Scientist: The target is a polyprenyl synthetase family protein from an Anaerolineae bacterium.

Target sequence: MNTAQSLEAVEQAMYQAIDSDVSVLRDASSHILQAGGKRIRPRLVLLACEAAGGKDLARVIPVAAAVELVHTASVVHDDINDHGVMRRGRPSVNSIWGRTFALLTGDFLFTCVYSLMAPYKDLNIILSDETTA

Starting minibinder: DEDDDEDERRRRYDIIEARLIPFILRIALEALKKNDFSDDLKEEIMELLEEFMEDFKDEHMDDDMKEALREIIKEVIDEIDN

In silico complex, binder last:
Amino acid sequence: MNTAQSLEAVEQAMYQAIDSDVSVLRDASSHILQAGGKRIRPRLVLLACEAAGGKDLARVIPVAAAVELVHTASVVHDDINDHGVMRRGRPSVNSIWGRTFALLTGDFLFTCVYSLMAPYKDLNIILSDETTA
Amino acid sequence: DEDDDEDERRRRYDIIEARLIPFILRIALEALKKNDFSDDLKEEIMELLEEFMEDFKDEHMDDDMKEALREIIKEVIDEIDN
Repeated sequence: MNTAQSLEAVEQAMYQAIDSDVSVLRDASSHILQAGGKRIRPRLVLLACEAAGGKDLARVIPVAAAVELVHTASVVHDDINDHGVMRRGRPSVNSIWGRTFALLTGDFLFTCVYSLMAPYKDLNIILSDETTA
Repeated sequence: DEDDDEDERRRRYDIIEARLIPFILRIALEALKKNDFSDDLKEEIMELLEEFMEDFKDEHMDDDMKEALREIIKEVIDEIDN
């Protein structure tokens, strides 16, 4: 799997993770992901794996997706806290859906991070310590 | 209270990013010291690090975390340039 195919797989993993039966959570999550961020953090994960001699980039797709979703959640909550009305050239989640649903969207994205990281013991330990701390 | 909840959320995100990104960059740095990289891969890493530093200005991390991350990025850039 080359880098371009891996980035497409990261997109698919993110959209699969946010695919909720609760339509407002799915729609709000999709809105900010569709803004077309540079995906710097997933690209760093993929390149670090390649640099370390890893040839199976498919194994780190969930990690790359999780790092981007953590970043996305922080952006949603920063915009609430800063009263931001625009993000990446589009209306912010809080300006479209209101403060309460924007907060729920950020929490939902964080839940998606845990789901993506569940198979990875070492990274699960890090996430678990953050939650209990 | 929403203020308490927001502080807790920011702390969780700070801790996760503060652990994940430097960990990934440390793996890359150790690989750079031990292996030959293609010029194309080195250039791609450099471009990504420059983009990340620009994006970094909007991060919610505290100043100590930002400075630590900036230093590891500098180490990676220096290793690429030799």

Colleague: All structures and binding outcomes here are computed, not measured.

Scientist: Which way does predicted affinity move with arginine 10 to glutamine and arginine 19 to phenylalanine, in the binder's first helix?

Colleague: Downward, by prediction, so the starting design stays. Neither version has a reliable placement on the target, so contacts can't explain it.

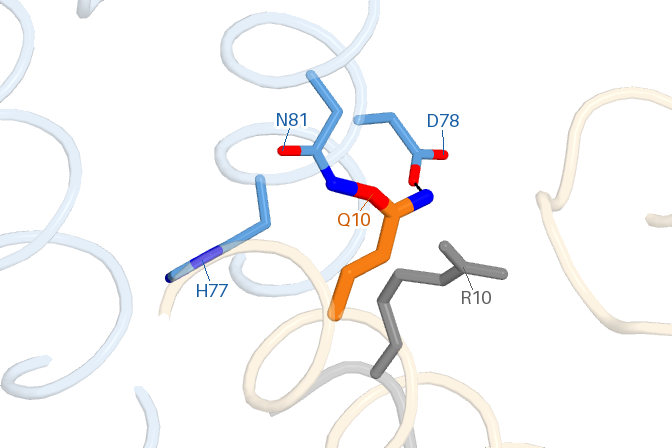
Arginine 10 to glutamine near the target's His77, Asp78 and Asn81, with the old side chain gray, the new orange and target residues blue. Here and below, any dashes link polar atoms that lie close in one sampled model; the description keeps to bonds found in a majority of the models.

Scientist: In which direction does phenylalanine 52 to leucine, in the second helix, push binding?

Colleague: Upward in the prediction, making it the best design so far. The binder now settles into place, with Leu52 against the target's Ile40 and Arg41. A smaller, flexible hydrophobic side chain may fit there more easily than a ring.

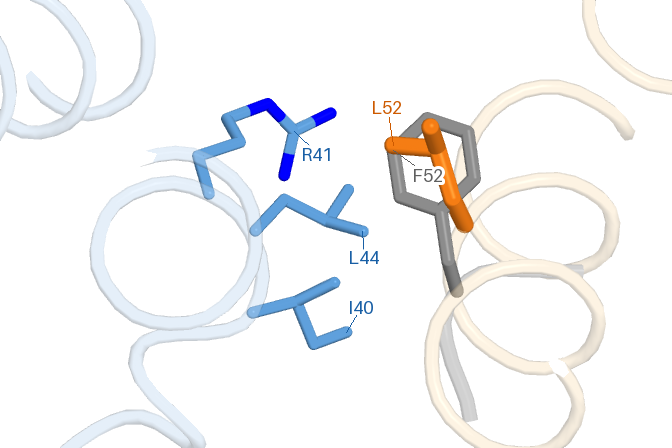
Phenylalanine 52 to leucine, with the target's Ile40, Arg41 and Leu44.

Scientist: Is it expected to be a worse binder after glutamate 6 to isoleucine, in the first helix?

Colleague: No, it is predicted to bind better, and we keep it. Glu6 touches the target's Asn81 and Leu103 and forms a salt bridge with its Arg99. Ile6 retains only Leu103, so a nonpolar neighbor for that leucine may be worth more than the bridge.

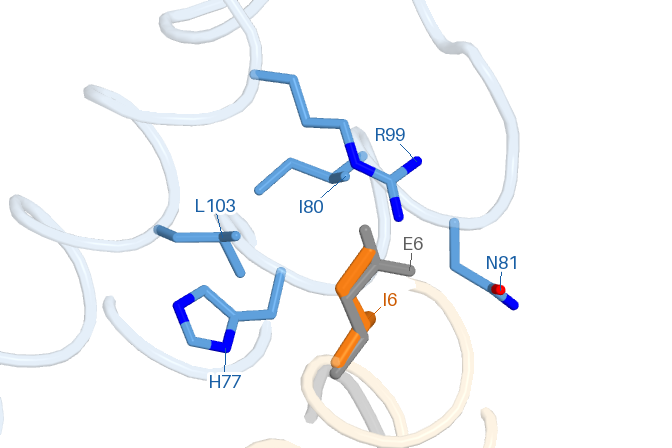
Glutamate 6 to isoleucine, with the target's Asn81, Arg99 and Leu103.

Scientist: Would a mutant with aspartate 3 to isoleucine and arginine 9 to isoleucine, in that helix, lose grip?

Colleague: Yes, its predicted grip loosens, so both are dropped. Asp3 pairs with the target's Arg99, and Arg9 with its Asp107. Isoleucine can't form either salt bridge, though Ile9 still touches the target's His77. New bridges elsewhere apparently don't compensate.

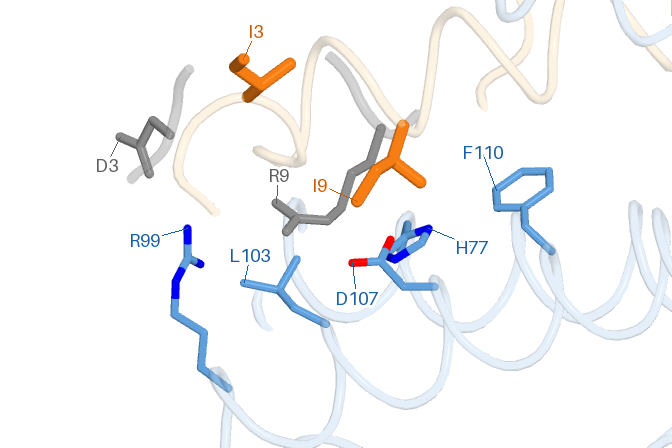
Aspartate 3 and arginine 9 to isoleucine, with the target's His77, Arg99 and Asp107.

Scientist: Where does affinity go with arginine 12 to methionine in the first helix and aspartate 55 to asparagine in the second?

Colleague: Sharply downward, as modelled, and neither stays. Arg12 lies against the target's Phe110 and Glu130, while Asp55 bridges to its Arg41. With both charges gone, the binder has no reliable placement; either replacement could be responsible.

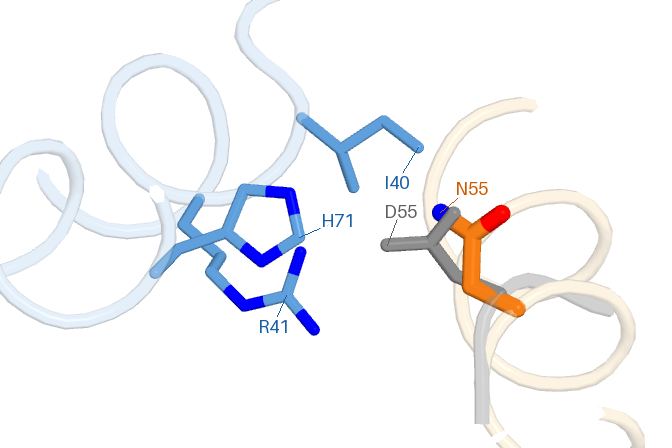
Aspartate 55 to asparagine, with the target's Ile40, Arg41 and His71.

Scientist: How does isoleucine 24 to alanine, in the first helix, shift binding?

Colleague: Far downward in the prediction, so Ile24 stays. It nestles against the target's Leu44 and Val45, and with alanine the binding position becomes uncertain. A methyl group is probably too small to cover that hydrophobic patch.

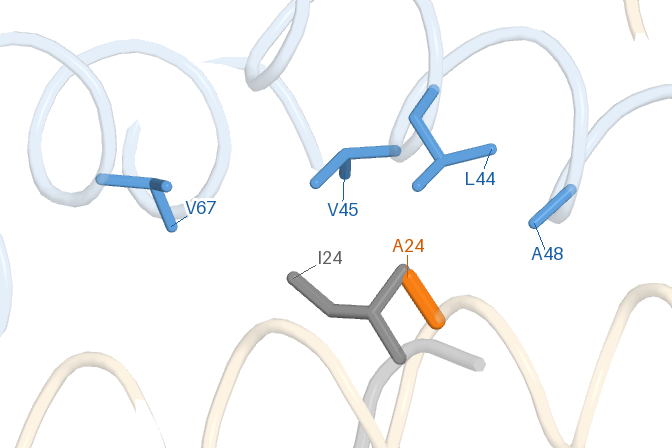
Isoleucine 24 to alanine, with the target's Leu44 and Val45.

Scientist: Is it predicted to bind worse with alanine 28 to leucine and alanine 31 to glycine, further along that helix?

Colleague: No, predicted binding improves, and both carry forward. Leu28 keeps the contact with the target's Ala48, perhaps covering it more fully, while Gly31 only grazes the target's Ala51, where alanine rested. The binder's Asn35 gains a hydrogen bond to that residue's backbone. Neither replacement can be credited alone.

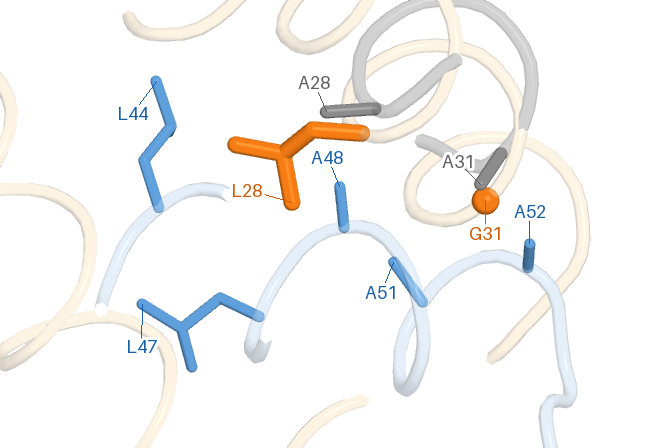
Alanine 28 to leucine and alanine 31 to glycine, with the target's Ala48, Ala51 and Ala52.

Scientist: Would glutamate 2 to valine in the first helix, with leucine 41 to isoleucine in the second, loosen its grip?

Colleague: No, the computed grip is about the same, and neither is kept. Val2 trades a salt bridge with the target's Arg99 for glancing contacts, suggesting that bridge is dispensable. The binder's residue 41 only brushes the target's Leu47 either way.

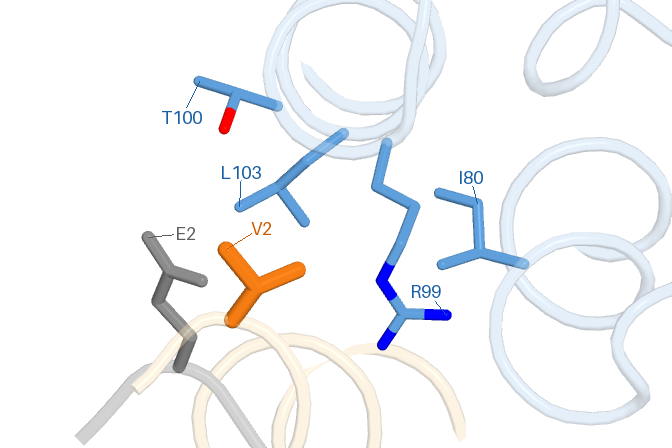
Glutamate 2 to valine, with the target's Ile80, Arg99 and Leu103.

Scientist: Which way does affinity move with leucine 48 to isoleucine in the second helix and glutamate 59 to threonine in a loop?

Colleague: Upward, by prediction, giving a new best design so far. Ile48 still meets the target's Arg43 and Leu44 but exchanges its Ile40 for Leu47. Thr59 gives up glutamate's bridge to the target's Arg41, while the binder's Arg19 gains one to the target's Asp129. Better hydrophobic fit may contribute, but the replacements aren't separated.

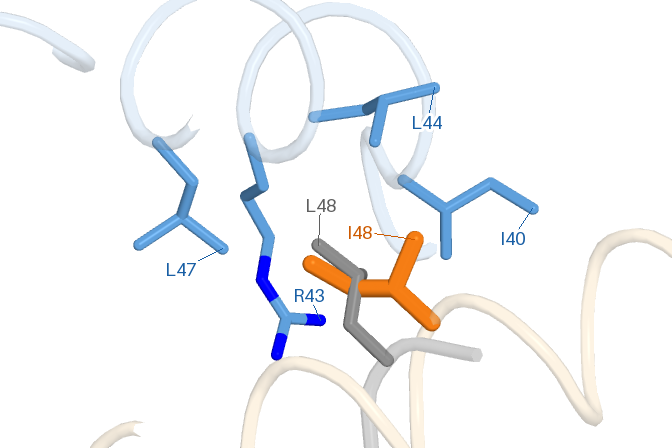
Leucine 48 to isoleucine, with the target's Ile40, Arg43, Leu44 and Leu47.

Scientist: In which direction does isoleucine 16 to valine, in the first helix, push binding?

Colleague: Nowhere much, in the prediction, so Ile16 remains. Valine loses touch with the target's Glu130 but still reaches its Val70, Phe110 and Leu127. The shorter branched side chain seems sufficient for this hydrophobic cluster.

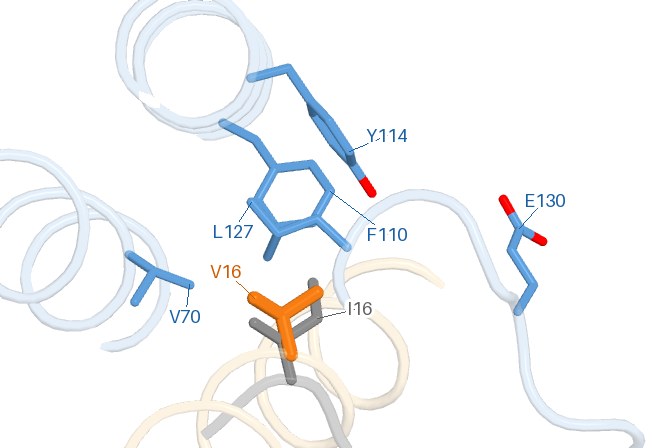
Isoleucine 16 to valine, with the target's Val70, Phe110, Leu127 and Glu130.

Scientist: Is modelled binding worse if isoleucine 16 to valine comes with histidine 60 to threonine, in a loop?

Colleague: No, it is predicted to be about equal, and neither is adopted. Val16 holds the target's Val70 and Phe110, though not Leu127 or Glu130. His60 only skims the target's Asp78, so threonine, with no lasting contact, probably forfeits little.

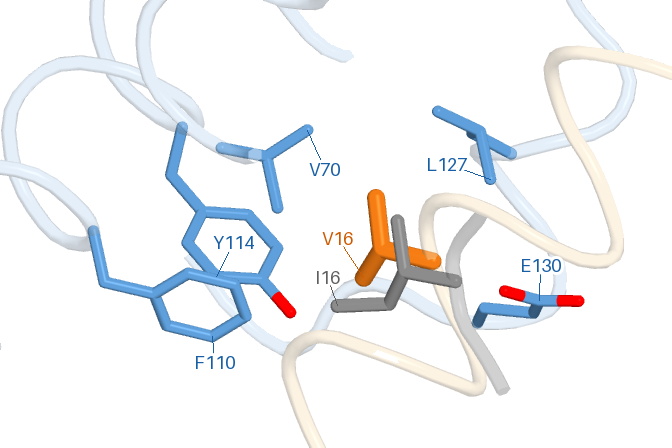
Isoleucine 16 to valine, with the target's Val70, Phe110 and Leu127.

Scientist: Take arginine 12 to tyrosine in the first helix, plus glutamate 44 to lysine, glutamate 47 to tyrosine and aspartate 55 to phenylalanine in the second. Would that mutant lose grip?

Colleague: Yes, its modelled grip weakens, so it is set aside. Tyr12 keeps arginine's contact with the target's Phe110. But Glu44 and Glu47 had bridged to the target's Arg43, and Asp55 to its Arg41. The new side chains offer only packing, which may serve these arginines less well than negative charge.

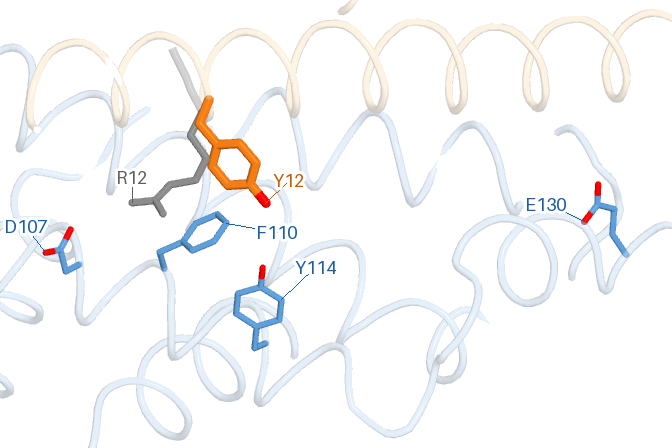
Arginine 12 to tyrosine, with the target's Asp107, Phe110 and Glu130.

Scientist: Where does affinity go with tyrosine 13 to alanine in the first helix and phenylalanine 37 to leucine in a loop?

Colleague: Upward, as computed, and both carry forward. Ala13 keeps the target's Ser74 and Phe110 but loses tyrosine's hydrogen bonds to its His77 and Gly106 backbone. Leu37 rests on the target's Ala51, as phenylalanine did. The binder's Glu51 takes over from Glu44 in bridging to the target's Arg43. Less bulk may let the helices seat better, though the contacts don't establish that.

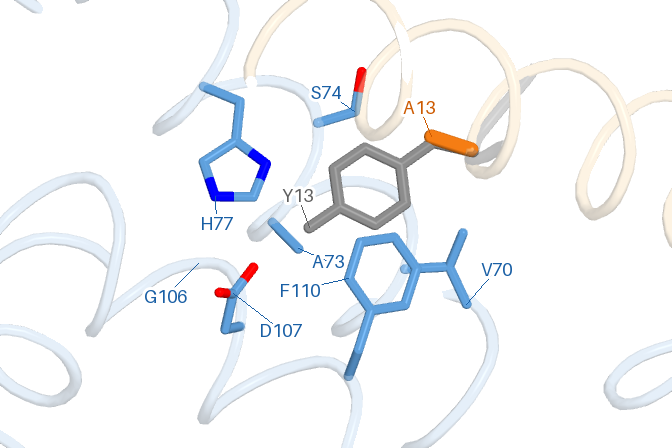
Tyrosine 13 to alanine, with the target's Ser74, His77, Gly106 and Phe110.

Scientist: How do arginine 19 to alanine and proline 22 to methionine, in the first helix, shift binding?

Colleague: Predicted binding stays about level, so neither is taken. Ala19 loses arginine's packing against the target's Ile126 and its bridge to Asp129, while position 22 stays clear of the target. The binder's Glu17 gains a hydrogen bond to the target's His71, possibly offsetting the loss.

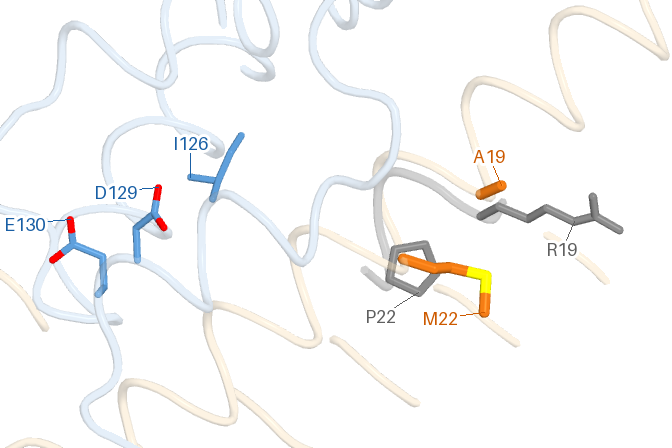
Arginine 19 to alanine and proline 22 to methionine, with the target's Ile126 and Asp129.

Scientist: Is it predicted to bind worse with glutamate 17 to serine and leucine 25 to proline in the first helix, leucine 37 to phenylalanine in the loop, and aspartate 55 to glutamate in the second helix?

Colleague: Yes, far worse by prediction, and all are dropped. Glu17 and Asp55 had bridged to the target's Arg41, Leu25 had touched its Leu44, and Leu37 its Ala51. Now no placement is reliable. Serine removes a charge and proline can kink a helix, but no single cause is isolated.

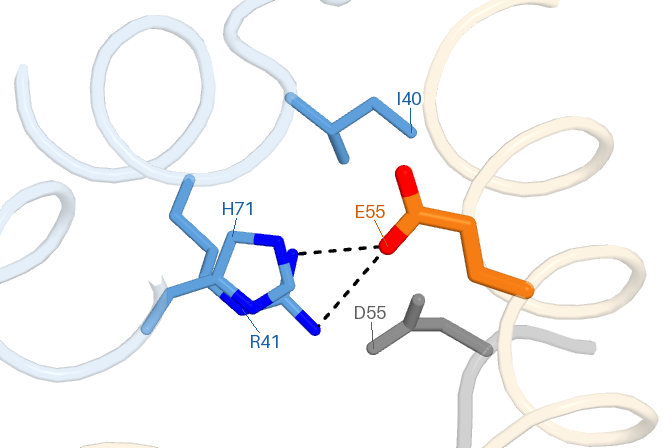
Aspartate 55 to glutamate, with the target's Ile40, Arg41 and His71.

Scientist: Would leucine 25 to tyrosine alone loosen its grip?

Colleague: Yes, the predicted grip is far looser, so Leu25 stays. Tyrosine still touches the target's Leu44, but the binder's Ile21 no longer does. The ring may crowd the site, though so modest a contact change hardly explains the drop.

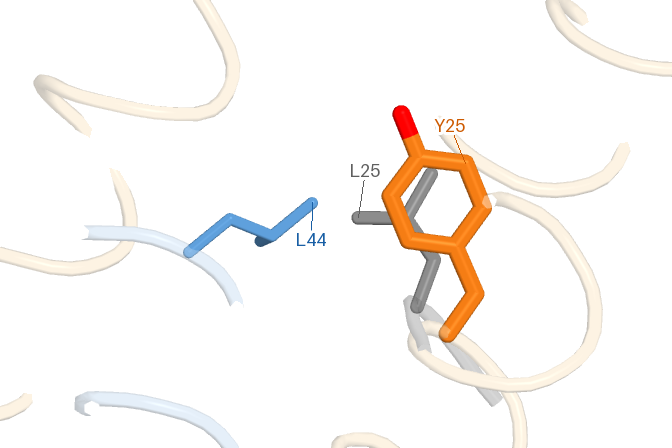
Leucine 25 to tyrosine, with the target's Leu44.

Scientist: Which way does affinity move with arginine 10 to isoleucine, isoleucine 16 to valine, isoleucine 21 to leucine and proline 22 to methionine, all in the first helix?

Colleague: Upward in the prediction, and all are kept. Ile10 gives up arginine's bridges to the target's Asp78 and Asp82 and lies against its His77 and Asp78, while the binder's Asp7 gains a hydrogen bond to the target's Asn81. Val16 keeps its hydrophobic partners, Leu21 only grazes the target's Leu44, and Met22 stays clear. Removing proline may steady the helix, but replacements at 16 and 22 appeared in neutral mutants earlier, so the credit is unclear.

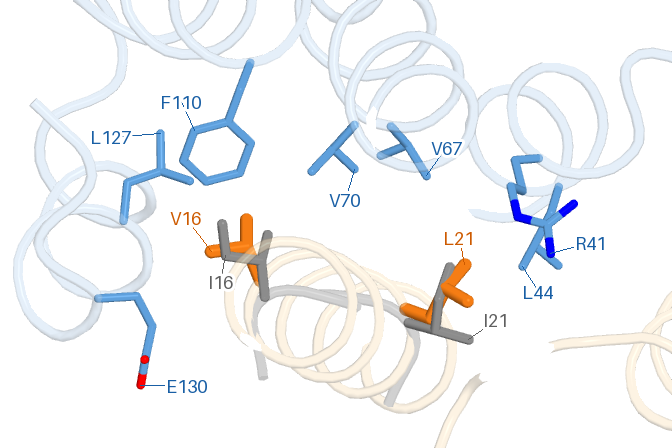
Isoleucine 16 to valine and isoleucine 21 to leucine, with the target's Leu44, Val70, Phe110 and Leu127.

Scientist: Which design is best overall?

Colleague: That last mutant, with a confidently modelled interface and far better predicted binding than the start.

Final sequence: DEDDDIDERIRRADIVEARLLMFILRILLEGLKKNDLSDDLKEEIMEILEELMEDFKDTHMDDDMKEALREIIKEVIDEIDN

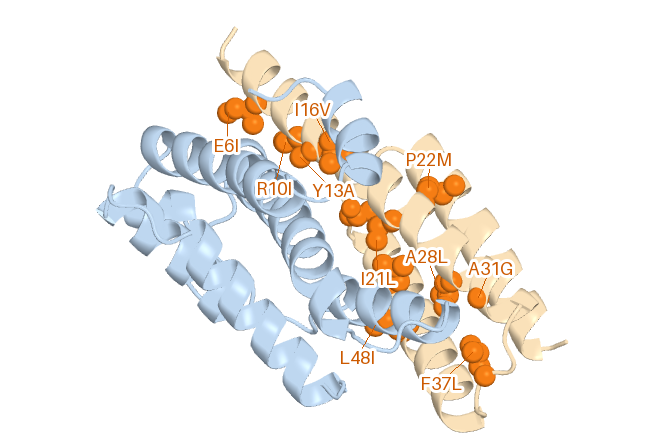
The final complex, target pale blue and binder pale orange, with side chains that differ from the start as orange spheres.

Scientist: What does this target want from a binder?

Colleague: The predictions favor aliphatic side chains along its hydrophobic surface: binder Ile24 and Leu25 at the target's Leu44, Ile48 beside its Leu47, Leu52 at its Ile40, and valine or isoleucine at 16 against its Val70 and Phe110. Isoleucine also suits binder position 6, and alanine suffices at 13.

With less certainty, since these changed only in combination, they favor keeping binder Glu17 and Asp55 at the target's Arg41, Asp3 at its Arg99, Arg9 at its Asp107, and an acidic partner for its Arg43. Other salt bridges appear expendable. They disfavor shrinking binder position 24 to alanine, placing aromatic rings at 25 or 52, and stripping the charges that face the target's Arg41 and Arg43.